# Substitutions in a nanobody against a DUF2442 domain-containing protein

The surface that this nanobody covers is made mostly of loops, where phenylalanines lie among aspartates and glutamates. It belongs to a DUF2442 domain-containing protein from Rubrivirga, and the sequence used may be a single domain of that protein.

Target sequence: MALRTIVSARPAHEGVLHVRFASGEERLFDTRPFQRSDFFQRLADPGYFAQVRVEAGTVTWPEGHDFDPGTVFARGEEVGASAGRAR

Starting nanobody: QVQLQESGGGLVQAGGSLRLSCAASGRSVSSYTMGWFRKAPGKEREFVAAIIGFDGTTYYADSVKGRFAFSRDNAKNTVYLQMNSLKPEDTAVYYCVASRRLSLERIRAGENNYWGQGTQVTVSS

Modelled complex:
């Protein structure tokens, strides 16, 4: 099973991350559906959202919020880099 | 920040049942992934169960699956661990934990933001 380690992440636009995996694959990960929960409501603040960093292969925010890299890969939209040919 | 207080521990015969409670204050339990860990003398701290804050999905260590049930009561700001079919190897101090993390791997590794004081569970043969 290939490891889904994230190596870089940055805001692409409001509530959406541009992430790159160690495999070279890139995904746009929309966090806005998650922001409706009490658990993730802090991510709706653009200033807080912008503080995302990569920590040990995951995307993490200062208060400890994170996403499992498998979830980011599975739910993210392909950007077309190294993921293969267009379908 | 959240404060956690466990209760419900005690001495029970093998095959018996206990229900642990973890009352939260300061913040709502719905803002966290809640979990239970346990520590027995001479052993490393061990993940027992989690209920994911985002969607309420529960996860259990293989050693307790089918015997333990984790639940959440948002109105009372409390989570519960129902422990059935208890065995002597379940003897431990049980800790309630709260995490902002969604990543189960990191939660299971003990990377939790807040820890309770612990409650002793002793299961006699």
């Amino acid at each position: 099973m290939a490891l889904r380690t994230i190596v870089s992440a940055r805001p692409a636009h409001e509530g959406v991350l541009h992430v790159r995996f160690a495999s070279g694959e890139e995904r746009l990960f929309d966090t806005r559906p998650f922001q409706r929960s009490d658990f993730f409501q802090r991510l709706a603040d653009p200033g807080y959202f912008a503080q995302v960093r990569v920590e040990a292969g995951t995307v993490t925010w200062p208060e400890g919020h994170d996403f499992d890299p498998g979830t980011v890969f599975a739910r993210g939209e392909e950007v077309g880099a190294s993921a293969g040919r267009a379908r | 920040q959240v404060q956690l207080q466990e209760s419900g521990g005690g001495l029970v015969q093998a095959g018996g049942s206990l229900r642990l409670s973890c009352a939260a204050s300061g913040r709502s339990v719905s803002s966290y992934t809640m979990g239970w860990f346990r520590k027995a003398p001479g052993k490393e701290r061990e993940f027992v169960a989690a209920i994911i804050g985002f969607d309420g999905t529960t996860y259990y260590a293989d050693s307790v699956k089918g015997r333990f049930a984790f639940s959440r009561d948002n109105a009372k700001n409390t989570v519960y661990l129902q422990m059935n079919s208890l065995k002597p190897e379940d003897t431990a101090v049980y800790y309630c934990v709260a995490s902002r993390r969604l990543s189960l791997e990191r939660i299971r590794a003990g990377e939790n933001n807040y820890w309770g004081q612990g409650t002793q569970v002793t299961v006699s043969s």

Numbering runs sequentially along each chain and follows no antibody scheme. All structures and outcomes here come from computation, and none from experiment. Each trial alters the parent, meaning the best design so far, and is compared with it.

## Trial 1: S to I at position 31

Problem: The binder's S31, in CDR1, only grazes target D38 and F39. What does a larger, nonpolar isoleucine do here?

Solution: The modelled interface improves, and the variant becomes the parent. I31 has no steady partner, so its own contacts do not explain the gain. The pose shifts: binder R27 forms a salt bridge with target D38, and binder D55 and Y59 hydrogen-bond to target T71 and D68, respectively. Binder S30 loses its hydrogen bond to D38, and binder F54 leaves target S37 and F40.

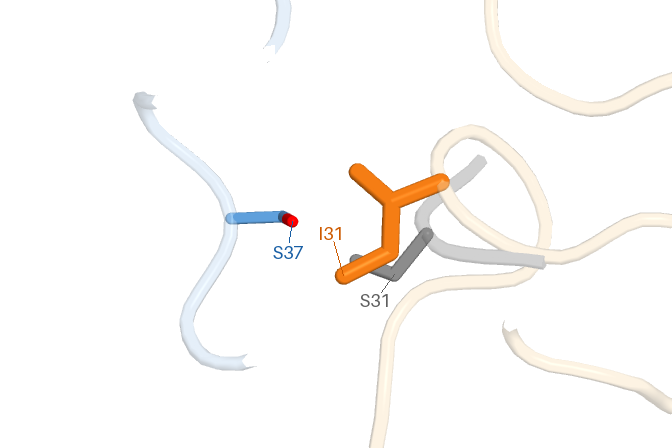
S to I at position 31 near target S37, with the old binder laid onto the new pose, the old side chain gray, the new one orange and the target blue. Here and below, any dashes link polar atoms that lie close in one sampled model; the text goes by what most predictions agree on, which may be fewer bonds.

## Trial 2: L to Y at position 102 and E to V at position 111

Problem: In CDR3, L102 rests against target F34, F40 and F67 and makes backbone hydrogen bonds with D66 and D68, while the binder's E111 has no steady contact. How do tyrosine at 102 and valine at 111 fare together?

Solution: They bring a large predicted gain, and both are carried forward. Y102 lies against target F39, F40 and F67 and keeps the backbone bond to D66, whereas V111 has no steady partner. The pose shifts again. The bonds gained in trial 1 disappear, binder S30 and I31 engage target D38, and binder F54 returns to target S37.

An aromatic ring plausibly suits this cluster of phenylalanines, but removing a negative charge may also help against an acidic surface. The trial cannot separate the two.

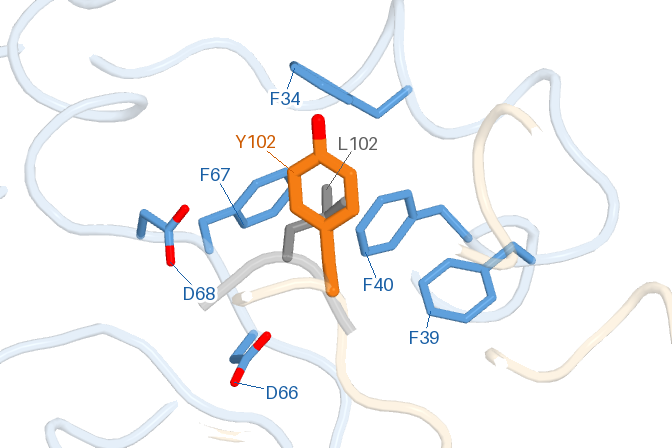
L to Y at position 102, with target F34, F39, F40, D66, F67 and D68.

## Trial 3: Y to S at position 32

Problem: Y32 in CDR1 makes only a glancing contact with target F39. Can a small serine take its place?

Solution: The variant scores far below the parent and cannot be placed reliably on the target. So light a contact hardly explains the result, though the ring may support the binder's own loops.

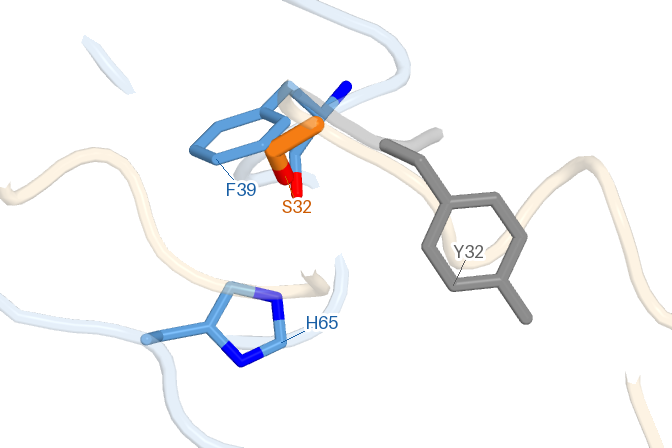
Y to S at position 32, laid onto the parent's pose, with target F39 and H65.

## Trial 4: R to V at position 101

Problem: R101 in CDR3 forms a salt bridge with target D66. What follows when it becomes a short, uncharged valine?

Solution: The substitution is predicted to stabilize the complex and joins the parent. V101 only brushes target F39, G64 and D66, but binder S103 gains a hydrogen bond to D66. The branched valine may restrain the loop, or leave the serine room to reach the aspartate.

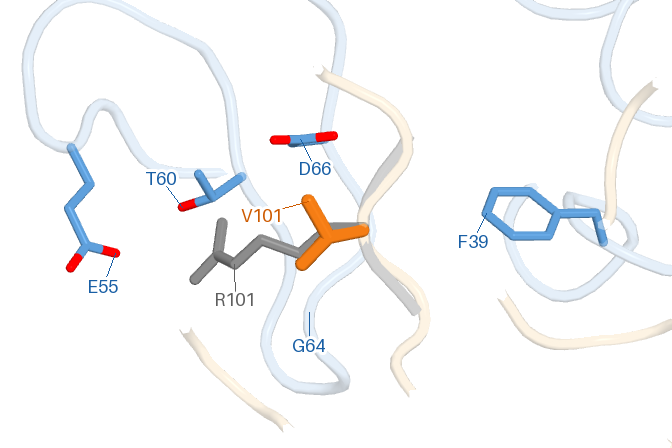
R to V at position 101, with target F39, E55, T60, G64 and D66.

## Trial 5: S to N at position 30

Problem: S30 in CDR1 hydrogen-bonds to target D38. How does asparagine, also polar but longer, compare?

Solution: It scores about level with the parent, which is retained. N30 merely skims target D38 and F39, suggesting that the serine's hydrogen bond contributes little.

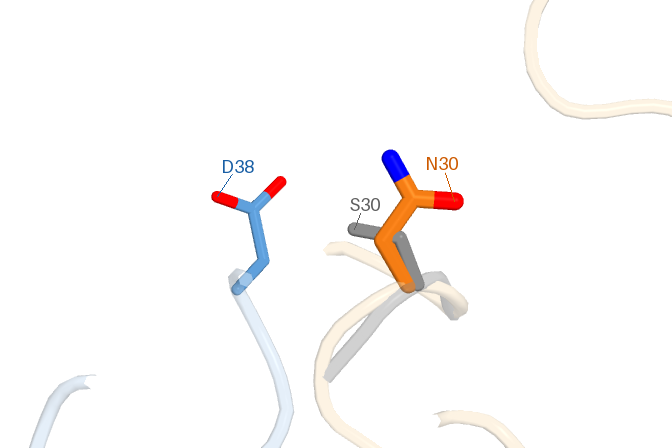
S to N at position 30, beside target D38.

## Trial 6: R to G at position 100

Problem: R100 in CDR3 lies along target E63, G64 and H65 and forms a salt bridge with E63. What happens with glycine, which has no side chain?

Solution: The modelled interface deteriorates sharply, and no dependable pose emerges. The likely cost is the loss of both charge pairing and packing, perhaps with added loop flexibility.

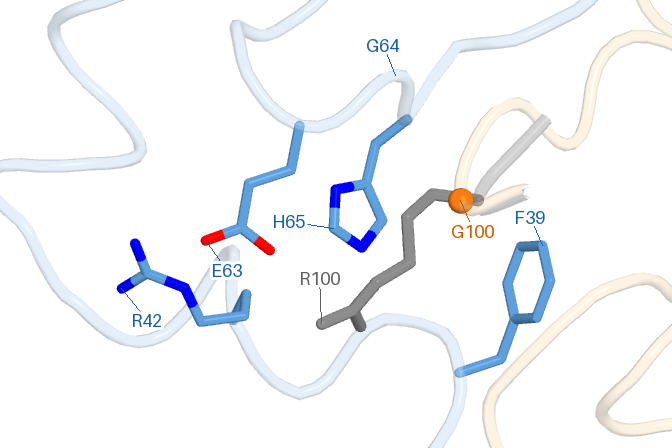
R to G at position 100, laid onto the parent's pose, with target E63, G64 and H65.

## Trial 7: E to S at position 105

Problem: E105 in CDR3 has no lasting contact with the target. What is the effect of a neutral serine here?

Solution: The predicted loss is large, and the binder's placement becomes uncertain. Target contacts offer no explanation. The glutamate might hold CDR3 in shape through interactions within the nanobody.

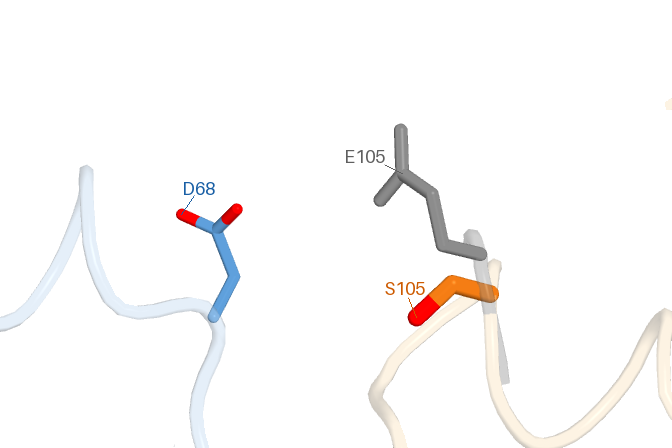
E to S at position 105, overlaid on the parent's pose, with target D68.

## Trial 8: R to L at position 106

Problem: R106 in CDR3, paired with target E55 in the starting design, now forms a salt bridge with target D66. How does nonpolar leucine fare?

Solution: Leucine is predicted to destabilize the complex greatly, leaving the pose unresolved. With binder R101 already replaced, D66 probably depends on R106 for a positive partner. Removing a salt bridge to the same aspartate can thus have opposite outcomes, depending on position and context.

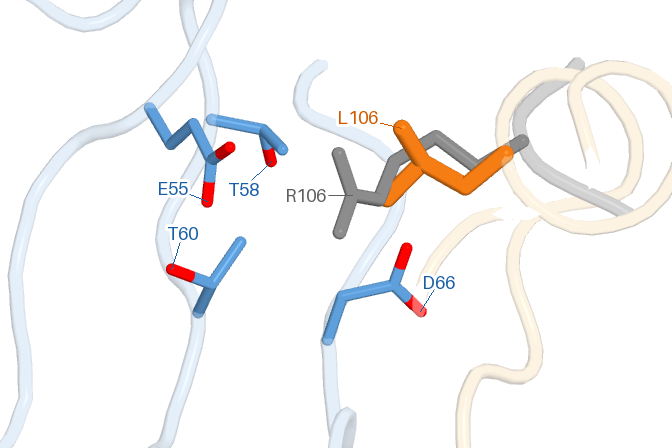
R to L at position 106, laid onto the parent's pose, with target E55, T58, T60 and D66.

## Trial 9: F to E at position 54

Problem: F54 in CDR2 nestles against target F34, S37, F39 and F40. What does glutamate do in its place?

Solution: This design falls far below the parent, with no trustworthy pose. A carboxylate is costly to remove from water, and these phenylalanines probably offer it little in return for the lost ring packing.

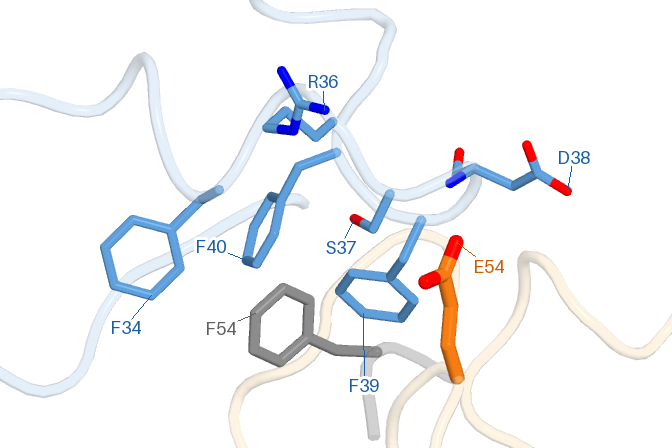
F to E at position 54, overlaid on the parent's pose, with target F34, S37, F39 and F40.

## Trial 10: R to H at position 100

Problem: The binder's R100 spans target E63, G64 and H65. Can histidine, with its polar ring, stand in?

Solution: A large predicted loss follows, and the complex has no clear arrangement. Histidine is shorter and mostly uncharged at neutral pH, so it probably cannot reproduce the salt bridge with E63.

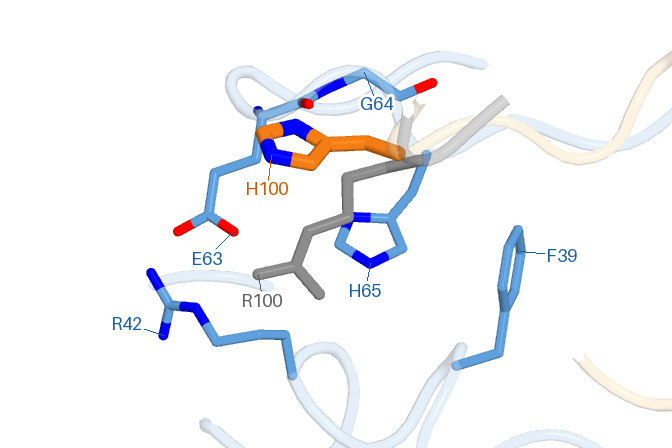
R to H at position 100, laid onto the parent's pose, with target E63, G64 and H65.

## Trial 11: I to D at position 52 and V to R at position 101

Problem: I52 in CDR2 has no steady target contact, and V101 in CDR3 lightly meets target F39, G64 and D66. What comes of aspartate at 52 together with a return to arginine at 101?

Solution: The modelled interface deteriorates severely, and the pose is unreliable. Trial 4 shows that arginine at 101 is less favorable but still allows a defined pose. The aspartate therefore probably adds harm, perhaps by disturbing packing within CDR2, although it is not tested alone.

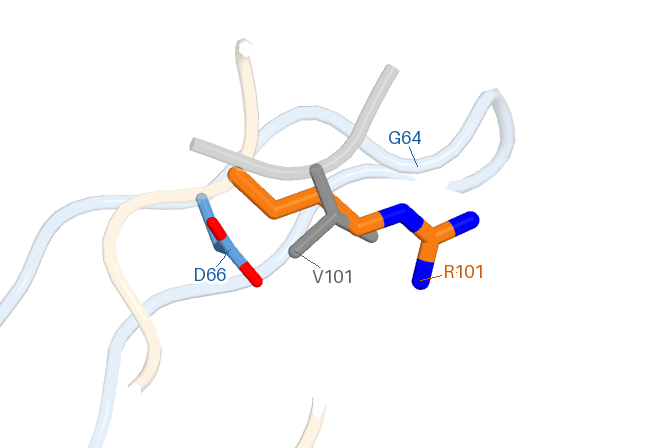
V to R at position 101, with target G64 and D66.

## Trial 12: T to I at position 33

Problem: T33 in CDR1 just reaches target F39. How does isoleucine, similarly branched but larger and nonpolar, compare?

Solution: It scores far below the parent and yields no convincing placement. The faint contact does not account for this. Threonine's small size or its hydroxyl may matter to the binder's local structure.

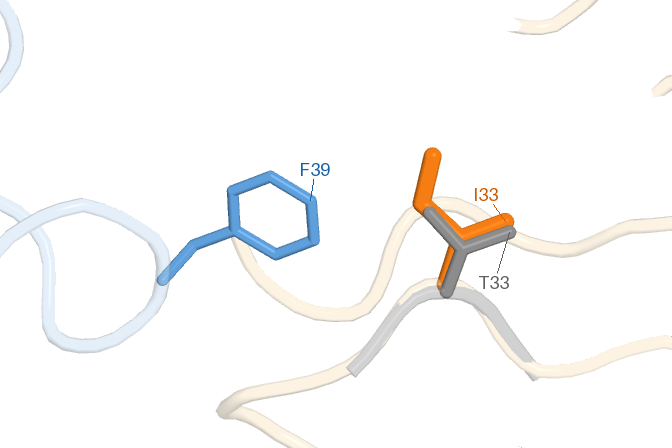
T to I at position 33, overlaid on the parent's pose, with target F39.

## Trial 13: S to K at position 30

Problem: The binder's S30 donates a hydrogen bond to target D38. What does a positively charged lysine change?

Solution: The prediction is essentially unchanged, and the parent keeps its serine. K30 does form a salt bridge with D38, but the cost of ordering and desolvating a long side chain may cancel the benefit. Taken with trial 5, this suggests a tolerant position.

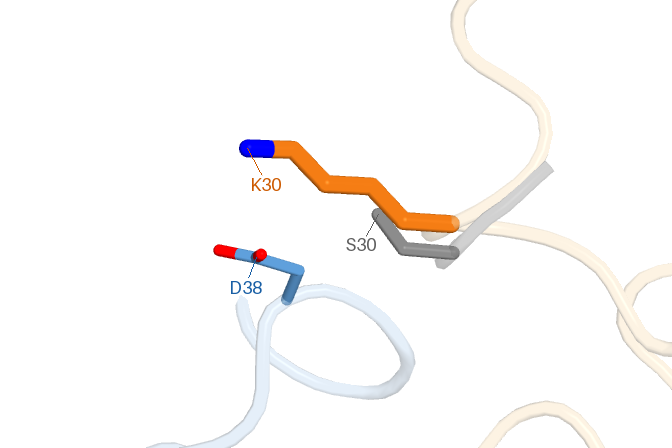
S to K at position 30, beside target D38.

## Trial 14: R to Q at position 100

Problem: Binder R100 pairs with target E63 and rests along G64 and H65. Does a long, polar, neutral glutamine serve as well?

Solution: Glutamine is predicted to destabilize the complex strongly, and the pose is left in doubt. The ability to hydrogen-bond apparently does not replace arginine's charge and reach.

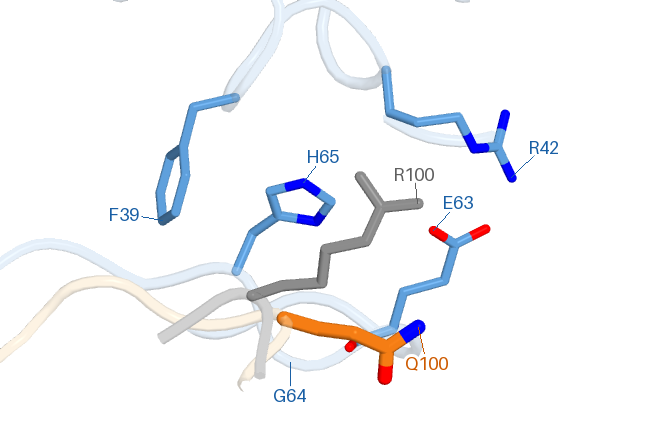
R to Q at position 100, laid onto the parent's pose, with target E63, G64 and H65.

## Trial 15: R to Y at position 100

Problem: Besides its salt bridge, binder R100 supplies packing against target E63, G64 and H65. What does tyrosine's broad, flat ring achieve there?

Solution: The outcome is a large predicted loss, without a reliable model of the complex. Bulk alone seems insufficient, which fits a need for positive charge beside E63.

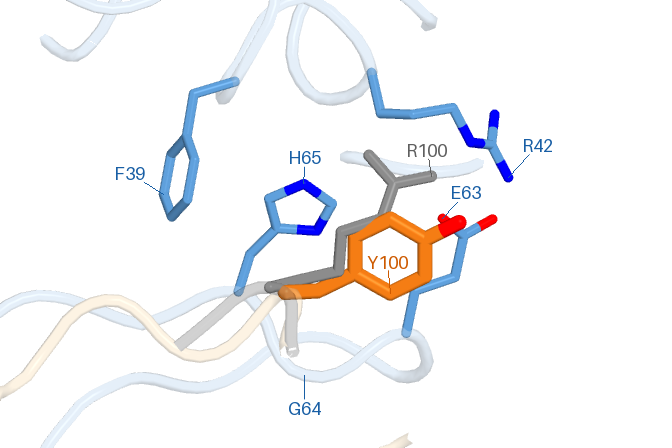
R to Y at position 100, overlaid on the parent's pose, with target E63, G64 and H65.

## Trial 16: R to H at position 100 and Y to L at position 102

Problem: Binder R100 engages target E63, G64 and H65, while binder Y102 meets target F39, F40 and F67 and makes a backbone bond with D66. How does histidine at 100 combine with the original leucine at 102?

Solution: The pair scores far below the parent, and no placement can be trusted. Histidine alone causes a large predicted loss in trial 10, so leucine's share cannot be judged.

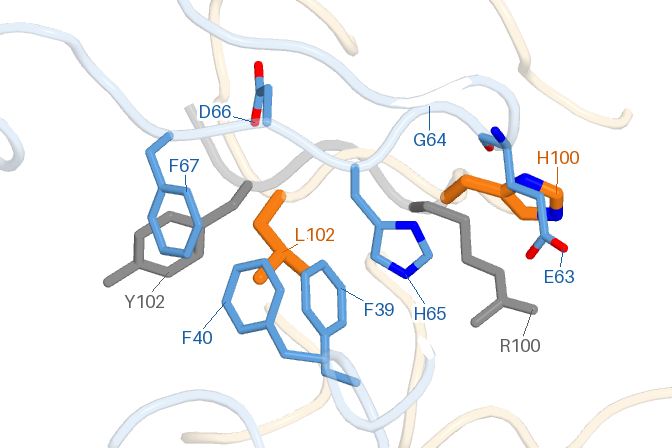
R to H at position 100 and Y to L at position 102, laid onto the parent's pose, with target F39, F40 and E63 through F67.

## Trial 17: T to P at position 33

Problem: The binder's T33 has only marginal contact with target F39. What does proline, which constrains the backbone, do here?

Solution: The modelled interface deteriorates greatly, and the binder finds no well-defined pose. Proline may distort the backbone, but since isoleucine also fares poorly, the loss of threonine's particular shape or hydroxyl could explain both results.

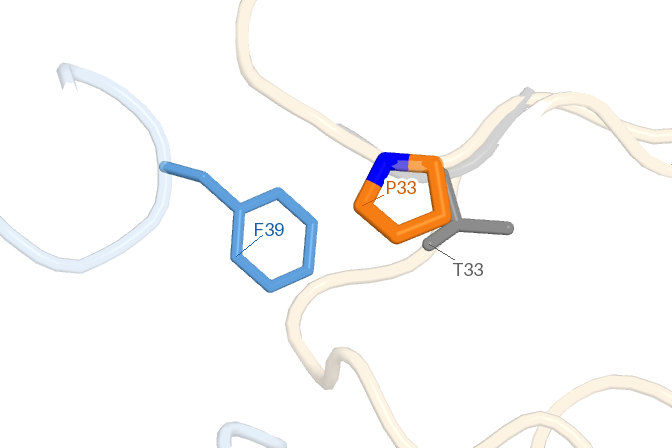
T to P at position 33, overlaid on the parent's pose, with target F39.

## The final design and what the target favors

The best design is the one from trial 4, which scores far above the start and has a confidently predicted interface. It carries S to I at position 31, R to V at position 101, L to Y at position 102 and E to V at position 111.

Final nanobody: QVQLQESGGGLVQAGGSLRLSCAASGRSVSIYTMGWFRKAPGKEREFVAAIIGFDGTTYYADSVKGRFAFSRDNAKNTVYLQMNSLKPEDTAVYYCVASRVYSLERIRAGVNNYWGQGTQVTVSS

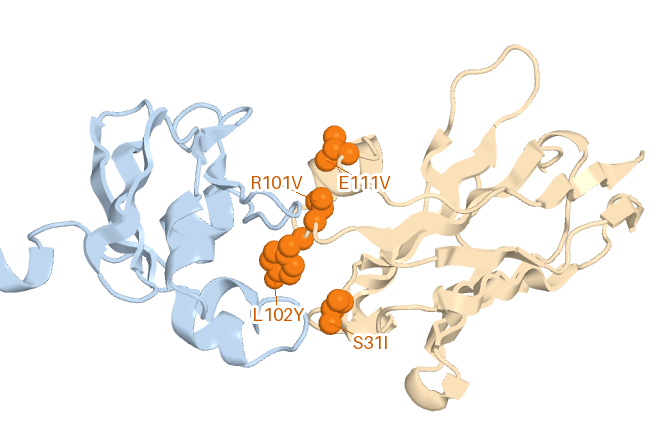
The whole final complex, with the target pale blue, the binder pale orange and the side chains that differ from the start as orange spheres.

The predictions favor a binder that meets the target's phenylalanines with aromatic rings, here F54 and Y102, although the tyrosine's gain is seen only together with V111. They also favor arginines at binder positions 100 and 106, facing target E63 and D66. Binder S103 hydrogen-bonds to D66 and lies against target D68, and binder N112 rests on target G64. Valine is preferred to arginine at 101 and isoleucine to serine at 31, while position 30 accepts serine, asparagine or lysine.

The same predictions argue against an acidic residue at 54, and probably at 52, and against trading either of those arginines for a neutral side chain. They also favor keeping the binder's Y32, T33 and E105, where every replacement tried brings a large predicted loss even though these residues make little or no contact with the target.